Nanobody design against ThiS from Micrococcales

The site on ThiS, a thiamine biosynthesis protein from Micrococcales, posed a problem of grip. It consisted largely of hydrophobic side chains and small alanines and glycines, leaving a nanobody few polar partners besides the backbone and occasional charged residues. All structures and binding outcomes here came from computation, and none was measured.

Target sequence: MESRSAPVPGPGTGASLPEIEVHLFAAVAAALGAERMLLRAGTVDEALGQLRAATDAPGARVLDSCSLLVNSVVCRDRTRALAPGDRVDVLPPFAGG

Starting nanobody: QVQLVEYGGGSVQAGGYLRLSCVASGSVSSIDAMGWYRQAPGKERELVASIFIPDYIDYADSVKGRFTISRDNAKNTVYLQMNSLKPEDTAVYYCAAESSSYYGKTYWGQGTQVTVSS

Predicted starting complex, target first:
Amino acid sequence: MESRSAPVPGPGTGASLPEIEVHLFAAVAAALGAERMLLRAGTVDEALGQLRAATDAPGARVLDSCSLLVNSVVCRDRTRALAPGDRVDVLPPFAGG
Amino acid sequence: QVQLVEYGGGSVQAGGYLRLSCVASGSVSSIDAMGWYRQAPGKERELVASIFIPDYIDYADSVKGRFTISRDNAKNTVYLQMNSLKPEDTAVYYCAAESSSYYGKTYWGQGTQVTVSS
Repeated sequence: MESRSAPVPGPGTGASLPEIEVHLFAAVAAALGAERMLLRAGTVDEALGQLRAATDAPGARVLDSCSLLVNSVVCRDRTRALAPGDRVDVLPPFAGG
Repeated sequence: QVQLVEYGGGSVQAGGYLRLSCVASGSVSSIDAMGWYRQAPGKERELVASIFIPDYIDYADSVKGRFTISRDNAKNTVYLQMNSLKPEDTAVYYCAAESSSYYGKTYWGQGTQVTVSS
């Protein structure tokens, strides 16, 4: 990974995982205590894993019912690779489903 | 802590139009999503339209192409423009809002009657 091991922004890191911007809405935002987060994750599944780890069992259940957008496009394949600067929107079903 | 008040209901002939509005007040800064449900007599309440912040919009199949949801963020108001109304659209229409606080607490309006005569 010649080009990815070249100087990486951020002091003290050599991490190859992309930094992505996660936007959380409604019940998900409430569960995580944040509306926006920066994560380092190579796939959507890895990002979801980090979100689950940052909340409790009720929050994890909310995450399980969410729709996901990557750069404003619905993402059904959660093994999809992420790139630096990607935006991931995590949207729970609207009230009463 | 959030109050929702619906306006604009009424009676119209089939093929007519109505515009509903719903004004949110109180602790409105945490509201991420607003939308409309409806309930006809003897039927289950069903989603009509929803709008997240930013503008991520969903419609029930039965209203696509006829109804338009929009939102004025500065006024904490959501609108439902209802065109080409059918007798099947007769229902009580409820405004709903979902907060990013309290595990997505949902607030409901009192409802406004829409009646479409054939």

Residues were numbered sequentially along each chain, not by an antibody scheme. Every swap was in the binder, and each design was built on and compared with the reference, the best design up to that point. In the starting design, binder Ala33, Tyr37, Leu47, Ser50, Phe52, Ala96 and Glu98 surrounded target Phe94. CDR2 also covered target Phe25, Leu69 and Leu91, while CDR3 reached target Ala30 and Glu35.

1. With p.Gly35Ala in CDR1 and p.Phe52Tyr and p.Pro54Asn in CDR2, the target was predicted to find the binder a tighter partner. Ala35 packed against target Phe94, which glycine had only grazed. Tyr52 lost contact with that ring but retained target Phe25 and Leu91, and hydrogen-bonded to the target Pro92 backbone. Asn54 met target Phe25 and hydrogen-bonded to target Asp89, where proline had made no lasting contact. Any of these gains could have helped, and all three swaps entered the reference.

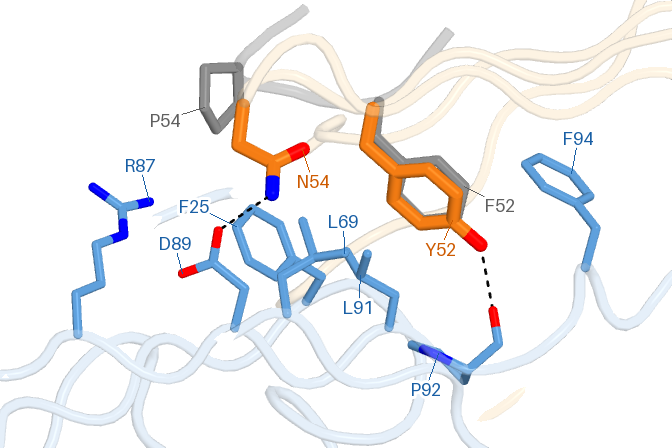
Swaps p.Phe52Tyr and p.Pro54Asn near target Phe25, Asp89 and Pro92, with old side chains gray, new ones orange and target residues blue. Only one of the repeated predictions is pictured each time, with dashes for its possible hydrogen bonds; only those that persist from model to model count as bonds in the text.

2. Under p.Tyr52Glu and p.Tyr103Asp, predicted affinity fell steeply, and no reliable complex emerged. Tyr52 had covered target Phe25 and Leu91. In CDR3, Tyr103 had lain against target Ala30, Ala31 and Pro58, with hydrogen bonds to the target backbone at Pro58 and Gly59. Carboxylates are costly to bury and probably suited these nonpolar patches poorly.

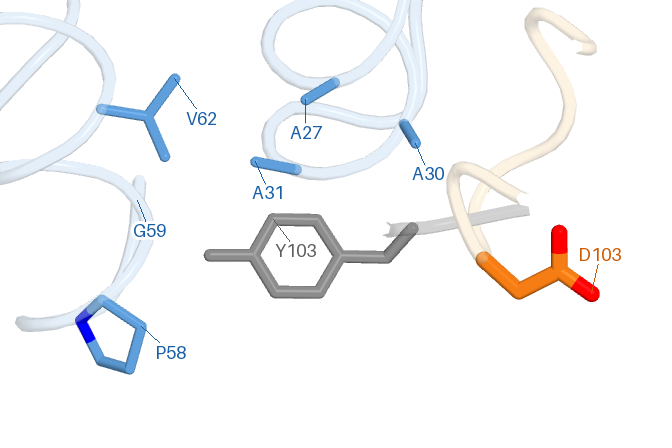
Swap p.Tyr103Asp, overlaid on the reference pose, near target Ala30, Ala31 and Pro58.

3. The modelled outcome of p.Ser100Asn and p.Tyr103Ile, both in CDR3, was a much more stable complex. Asn100 kept the main-chain hydrogen bond to target Ala30, gave up serine's hydrogen bond to target Glu35, and packed on target Ala26. Ile103 retained target Ala30 and Ala31 but released Pro58 and Gly59. A compact hydrophobe may have fitted the helical alanines better, although the contacts alone did not explain so large a gain. Both swaps joined the reference.

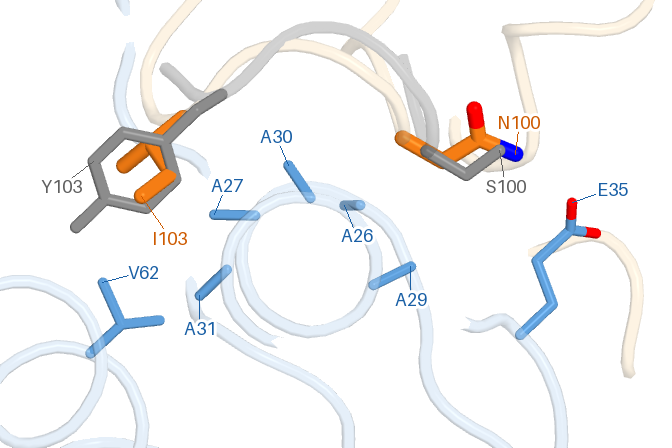
Swaps p.Ser100Asn and p.Tyr103Ile near target Ala26, Ala30, Ala31 and Glu35.

4. The predicted consequence of p.Asn54Val, p.Glu98Arg and p.Tyr102His was greatly weakened binding. Val54 traded target Phe25 and the Asp89 hydrogen bond for contact with target Leu91. In CDR3, Glu98 had hydrogen-bonded to the target backbone at Ala95 and Gly96, whereas Arg98 bonded to it at Pro92 and Pro93. His102 made no lasting contact where tyrosine had brushed target Ala30. Binder Tyr52 and Ile53 also left target Phe25, so uncovering that ring may have contributed.

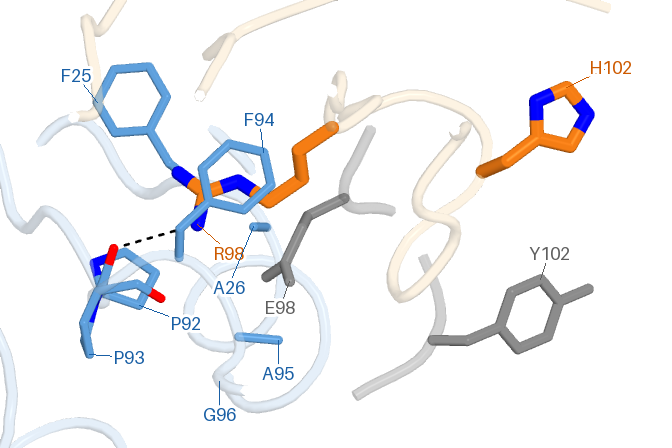
Swaps p.Glu98Arg and p.Tyr102His, with target Pro92, Pro93, Phe94 and Ala95.

5. Given p.Glu98Leu, p.Asn100Ser and p.Thr106Glu, all in CDR3, the target was expected to find the binder a looser partner. Leu98 packed on target Ala26 and Phe94 without glutamate's hydrogen bonds. Ser100 exchanged target Ala26 for a bond to target Glu35. Thr106 had touched target Gly96 and bonded to the Gly97 backbone, but Glu106 merely skimmed target Phe94 and Ala95. The cost could not be assigned to one swap.

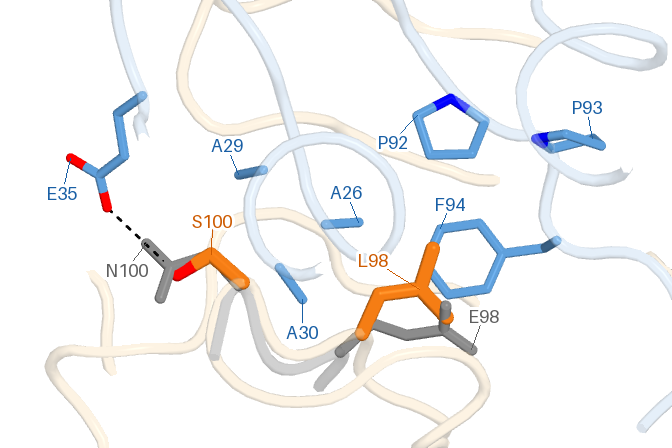
Swaps p.Glu98Leu and p.Asn100Ser near target Ala26, Glu35 and Phe94.

6. Under p.Glu98Trp and p.Gly104Asn, computed affinity dropped sharply, with no dependable binding pose. Glu98 had rested against target Phe94 and Ala95, and Gly104 in CDR3 had lightly touched target Ala27 and Ala95. Both replacements added bulk, which may have crowded this region.

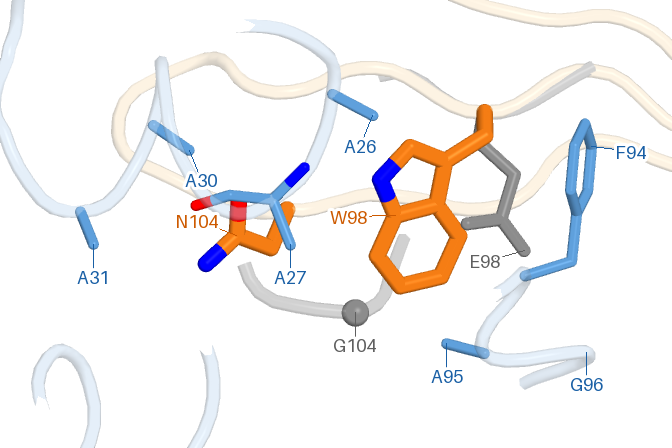
Swaps p.Glu98Trp and p.Gly104Asn, overlaid on the reference pose, near target Ala27, Phe94 and Ala95.

7. The outcome of p.Glu98Ile and p.Asn100Asp was a predicted destabilization of the complex. Ile98 replaced glutamate's hydrogen bonds with packing on target Ala26 and Phe94. Asp100 lost target Ala26 and the main-chain bond to Ala30, and brought a negative charge close to target Glu35. Repulsion was a plausible cause, though it was not tested separately.

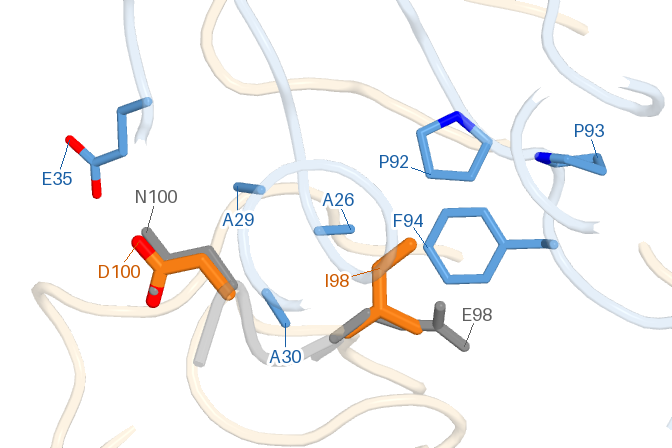
Swaps p.Glu98Ile and p.Asn100Asp near target Ala26, Ala30, Glu35 and Phe94.

8. The expected consequence of p.Ser50Leu and p.Ser99Phe was far weaker binding, and no convincing pose was found. Ser50 in CDR2 had sat against target Phe94, while Ser99 in CDR3 had grazed target Ala26 and Ala27. Larger hydrophobes may have lacked room, with leucine perhaps intruding on the space for Phe94.

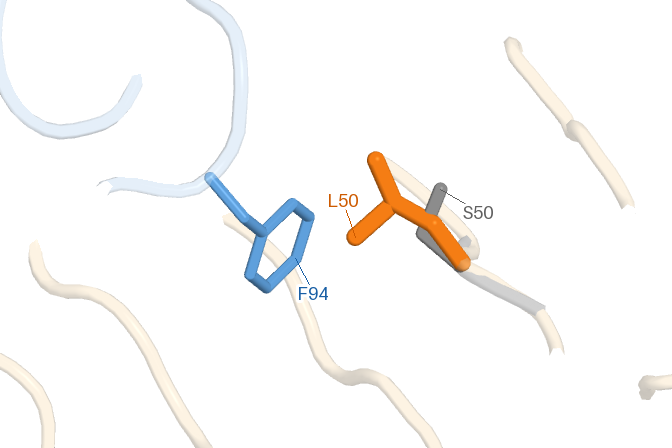
Swap p.Ser50Leu, overlaid on the reference pose, beside target Phe94.

9. With p.Ala33Ser and p.Gly104His engineered in, the binder was predicted to be a much looser partner, without a trustworthy pose. Ala33 in CDR1 had offered target Phe94 a methyl group, where serine would place a polar hydroxyl. Histidine added a ring near target Ala27 and Ala95. As in design 6, position 104 may have needed glycine's size or flexibility, but it was never changed alone.

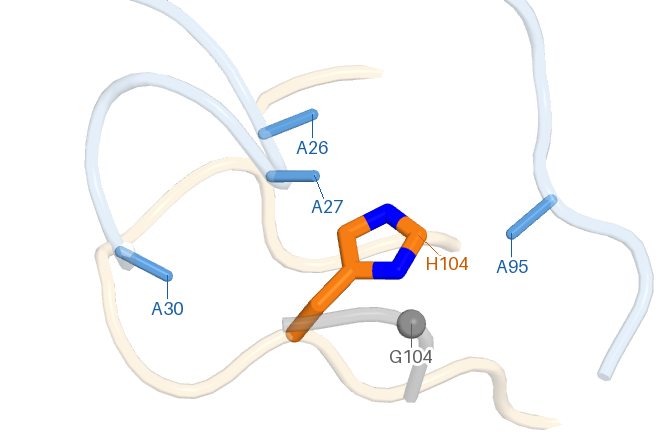
Swap p.Gly104His, overlaid on the reference pose, near target Ala27 and Ala95.

10. Under p.Glu98Gly and p.Asn100Ser, modelled affinity moved far downward, and the pose became uncertain. Glycine removed the side chain that had contacted target Phe94, Ala95 and Gly96, and serine shortened the one on target Ala26. Design 5 had kept a pose with Ser100, which suggested that emptying position 98 mattered.

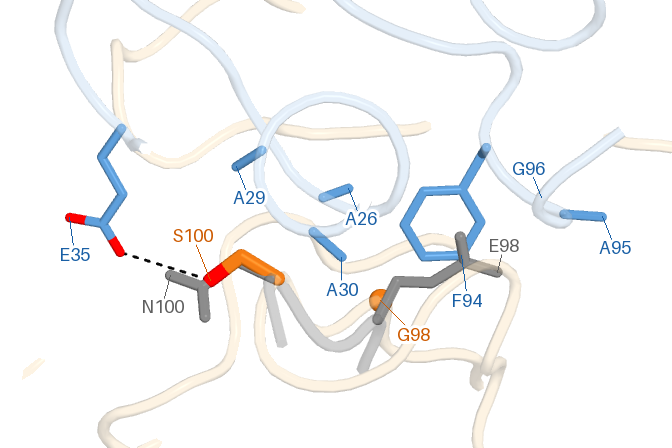
Swaps p.Glu98Gly and p.Asn100Ser, with target Ala26, Ala30 and Phe94.

11. The computed outcome of p.Asn100Ser and p.Ile103Gly was a strongly destabilized complex. Ser100 again left target Ala26 for Glu35. Gly103 only brushed target Ala30, where isoleucine had covered both Ala30 and Ala31, and binder Glu98 lost its bond to target Gly96. Reduced nonpolar cover on the helix probably contributed.

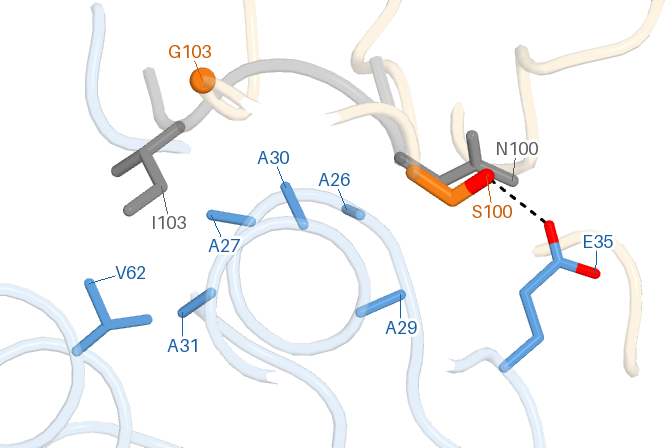
Swaps p.Asn100Ser and p.Ile103Gly near target Ala26, Ala30, Ala31 and Glu35.

12. The predicted consequence of p.Tyr52Ser and p.Thr106Phe was severely weakened binding, with no credible complex. In this reference Tyr52 spanned target Phe25, Leu91 and Phe94 and bonded to the Pro92 backbone, a reach that serine could hardly match. Phenylalanine, meanwhile, lacked the hydroxyl of Thr106, which had bonded to the target Gly97 backbone.

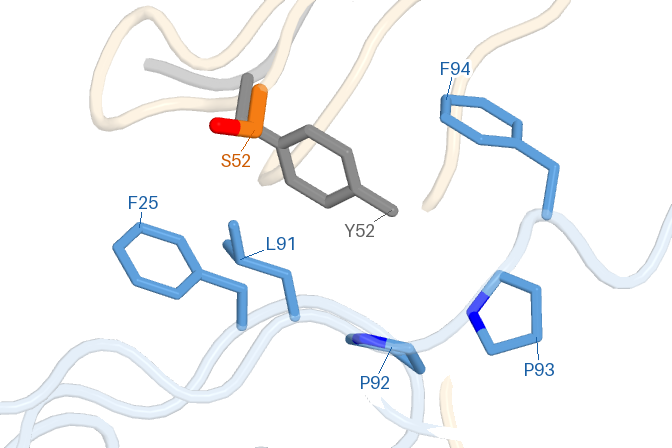
Swap p.Tyr52Ser, overlaid on the reference pose, near target Phe25, Leu91 and Phe94.

13. Once p.Asn100Ser and p.Thr106Glu were introduced, the target was expected to find the binder a far looser partner. Ser100 kept its bond to target Ala30 but lost Ala26. Glu106 hydrogen-bonded to the target backbone from Ala95 to Gly97, while binder Glu98 lost its bond to Gly96. The two glutamates may have competed for this stretch. Design 5 differed only in having Leu98 and suffered less, which pointed to leucine as the better choice in that setting.

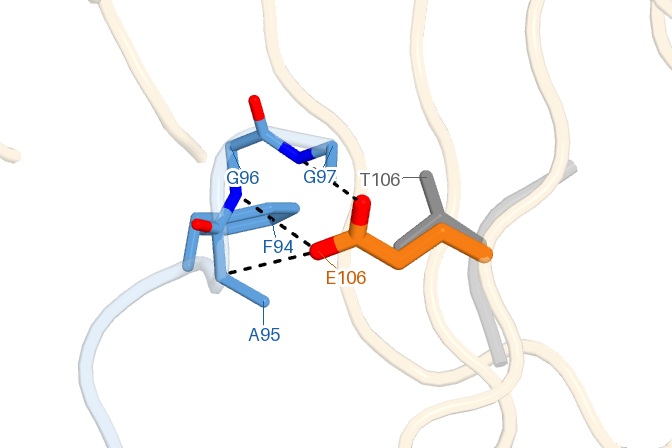
Swap p.Thr106Glu beside target Ala95, Gly96 and Gly97.

14. Under p.Met34Phe and p.Tyr52Asn, predicted affinity declined greatly, leaving no reliable pose. Met34 in CDR1 had scarcely touched target Phe94, so a ring there might instead have disturbed the nanobody's own packing. Asparagine could form hydrogen bonds but lacked tyrosine's broad face for target Phe25, Leu91 and Phe94.

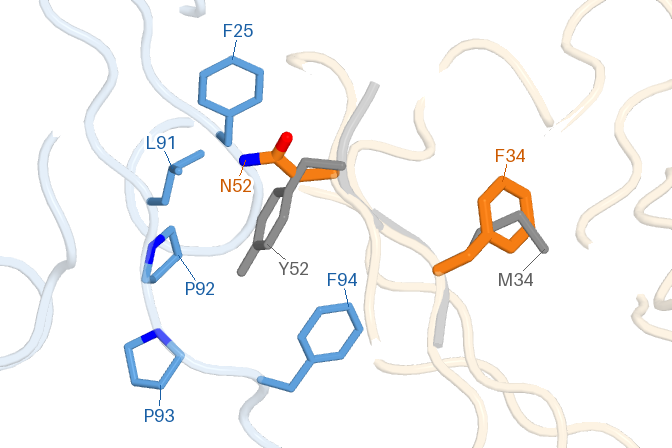
Swaps p.Met34Phe and p.Tyr52Asn, overlaid on the reference pose, with target Phe25, Leu91 and Phe94.

15. The modelled outcome of p.Ala35Ile and p.Tyr52His was a much less stable complex whose pose could not be settled. Ala35 had already touched target Phe94, so isoleucine may have overfilled the space. Histidine offered a smaller, more polar ring that might not have matched tyrosine's packing or reached target Pro92.

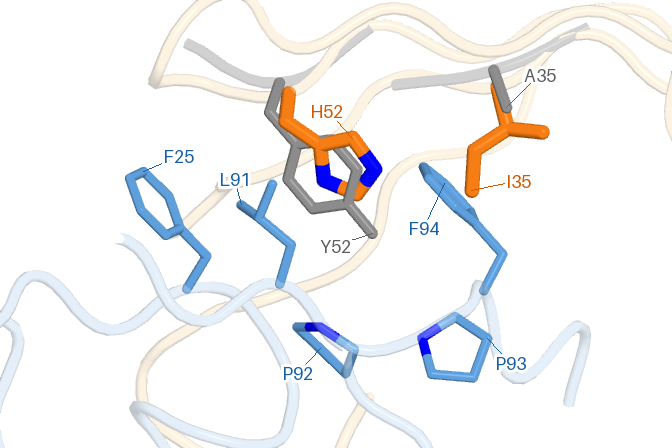
Swaps p.Ala35Ile and p.Tyr52His, overlaid on the reference pose, near target Leu91, Pro92 and Phe94.

16. The predicted consequence of p.Val28Thr and p.Glu98Leu was strengthened binding. Position 28 in CDR1 made no lasting target contact before or after. Leu98 surrendered the hydrogen bonds to target Ala95 and Gly96 and packed on target Ala26 and Phe94. In the binder framework, Tyr37 gained a bond to the target Ala95 backbone and Leu47 met target Phe94 and Gly97, although binder Tyr52 left target Phe25. Replacing a charge beside Phe94 with a hydrophobe was the likelier cause, consistent with designs 5 and 13. Both swaps entered the reference.

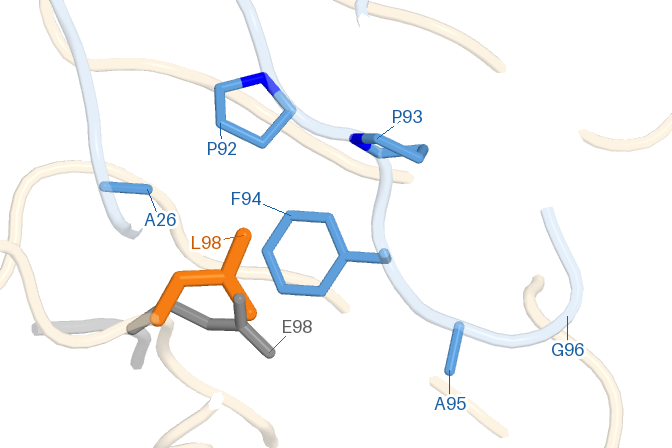
Swap p.Glu98Leu near target Ala26, Phe94 and Ala95.

17. With p.Asn54Leu and p.Ser101Asn in place, the target was predicted to find the binder a much looser partner. Leu54 still touched target Phe25 but lay against the acidic target Asp89 without a hydrogen bond, echoing the bond lost in design 4. Position 101 in CDR3 grazed target Ala30 either way, yet binder Asn100 lost its main-chain bond to Ala30 and binder Ile103 its packing there. Either loop could have been responsible.

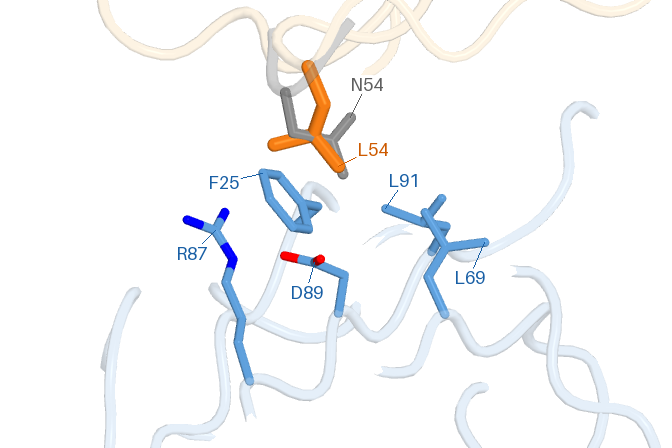
Swap p.Asn54Leu near target Phe25 and Asp89.

Design 16 was the best overall, with a confidently modelled interface and far stronger predicted binding than the start. It carried p.Val28Thr, p.Gly35Ala, p.Phe52Tyr, p.Pro54Asn, p.Glu98Leu, p.Ser100Asn and p.Tyr103Ile.

Final nanobody: QVQLVEYGGGSVQAGGYLRLSCVASGSTSSIDAMAWYRQAPGKERELVASIYINDYIDYADSVKGRFTISRDNAKNTVYLQMNSLKPEDTAVYYCAALSNSYIGKTYWGQGTQVTVSS

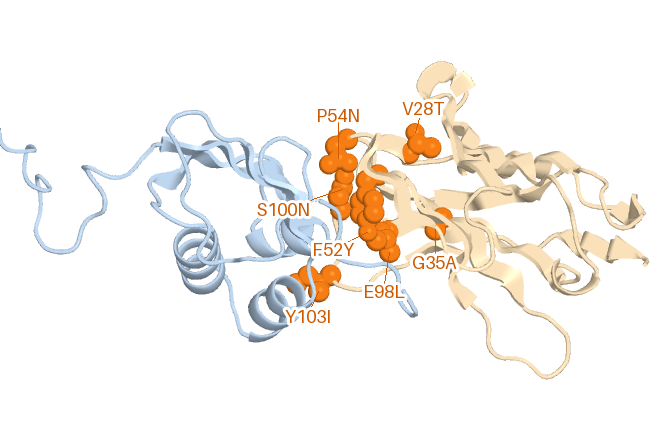
The whole final complex, with the target pale blue, the binder pale orange and side chains that differ from the start as orange spheres.

The predictions favored enclosing target Phe94 with small binder residues at 33, 35 and 50, together with Tyr37, Leu47 and a medium-sized hydrophobe, leucine, at 98. In CDR2 they favored Tyr52 for target Leu91, Phe94 and the Pro92 backbone, and a hydrogen-bonding Asn54 for target Asp89. Binder Asp32 and Ile53 covered target Phe25, and binder Tyr56 covered target Leu69, Val74 and Leu91. Against target Ala26, Ala30 and Ala31, the preferred CDR3 had Asn100 and a compact, nonpolar Ile103.

Because swaps were always combined, the cautions remained inferences. In the binder, the predictions argued against extra bulk at 35, 50, 99 or 104, smaller polar residues at 52, and hydrophobes at 54. They also disfavored glycine, arginine or tryptophan at 98, serine or aspartate at 100, glycine or aspartate at 103, and glutamate or phenylalanine in place of Thr106.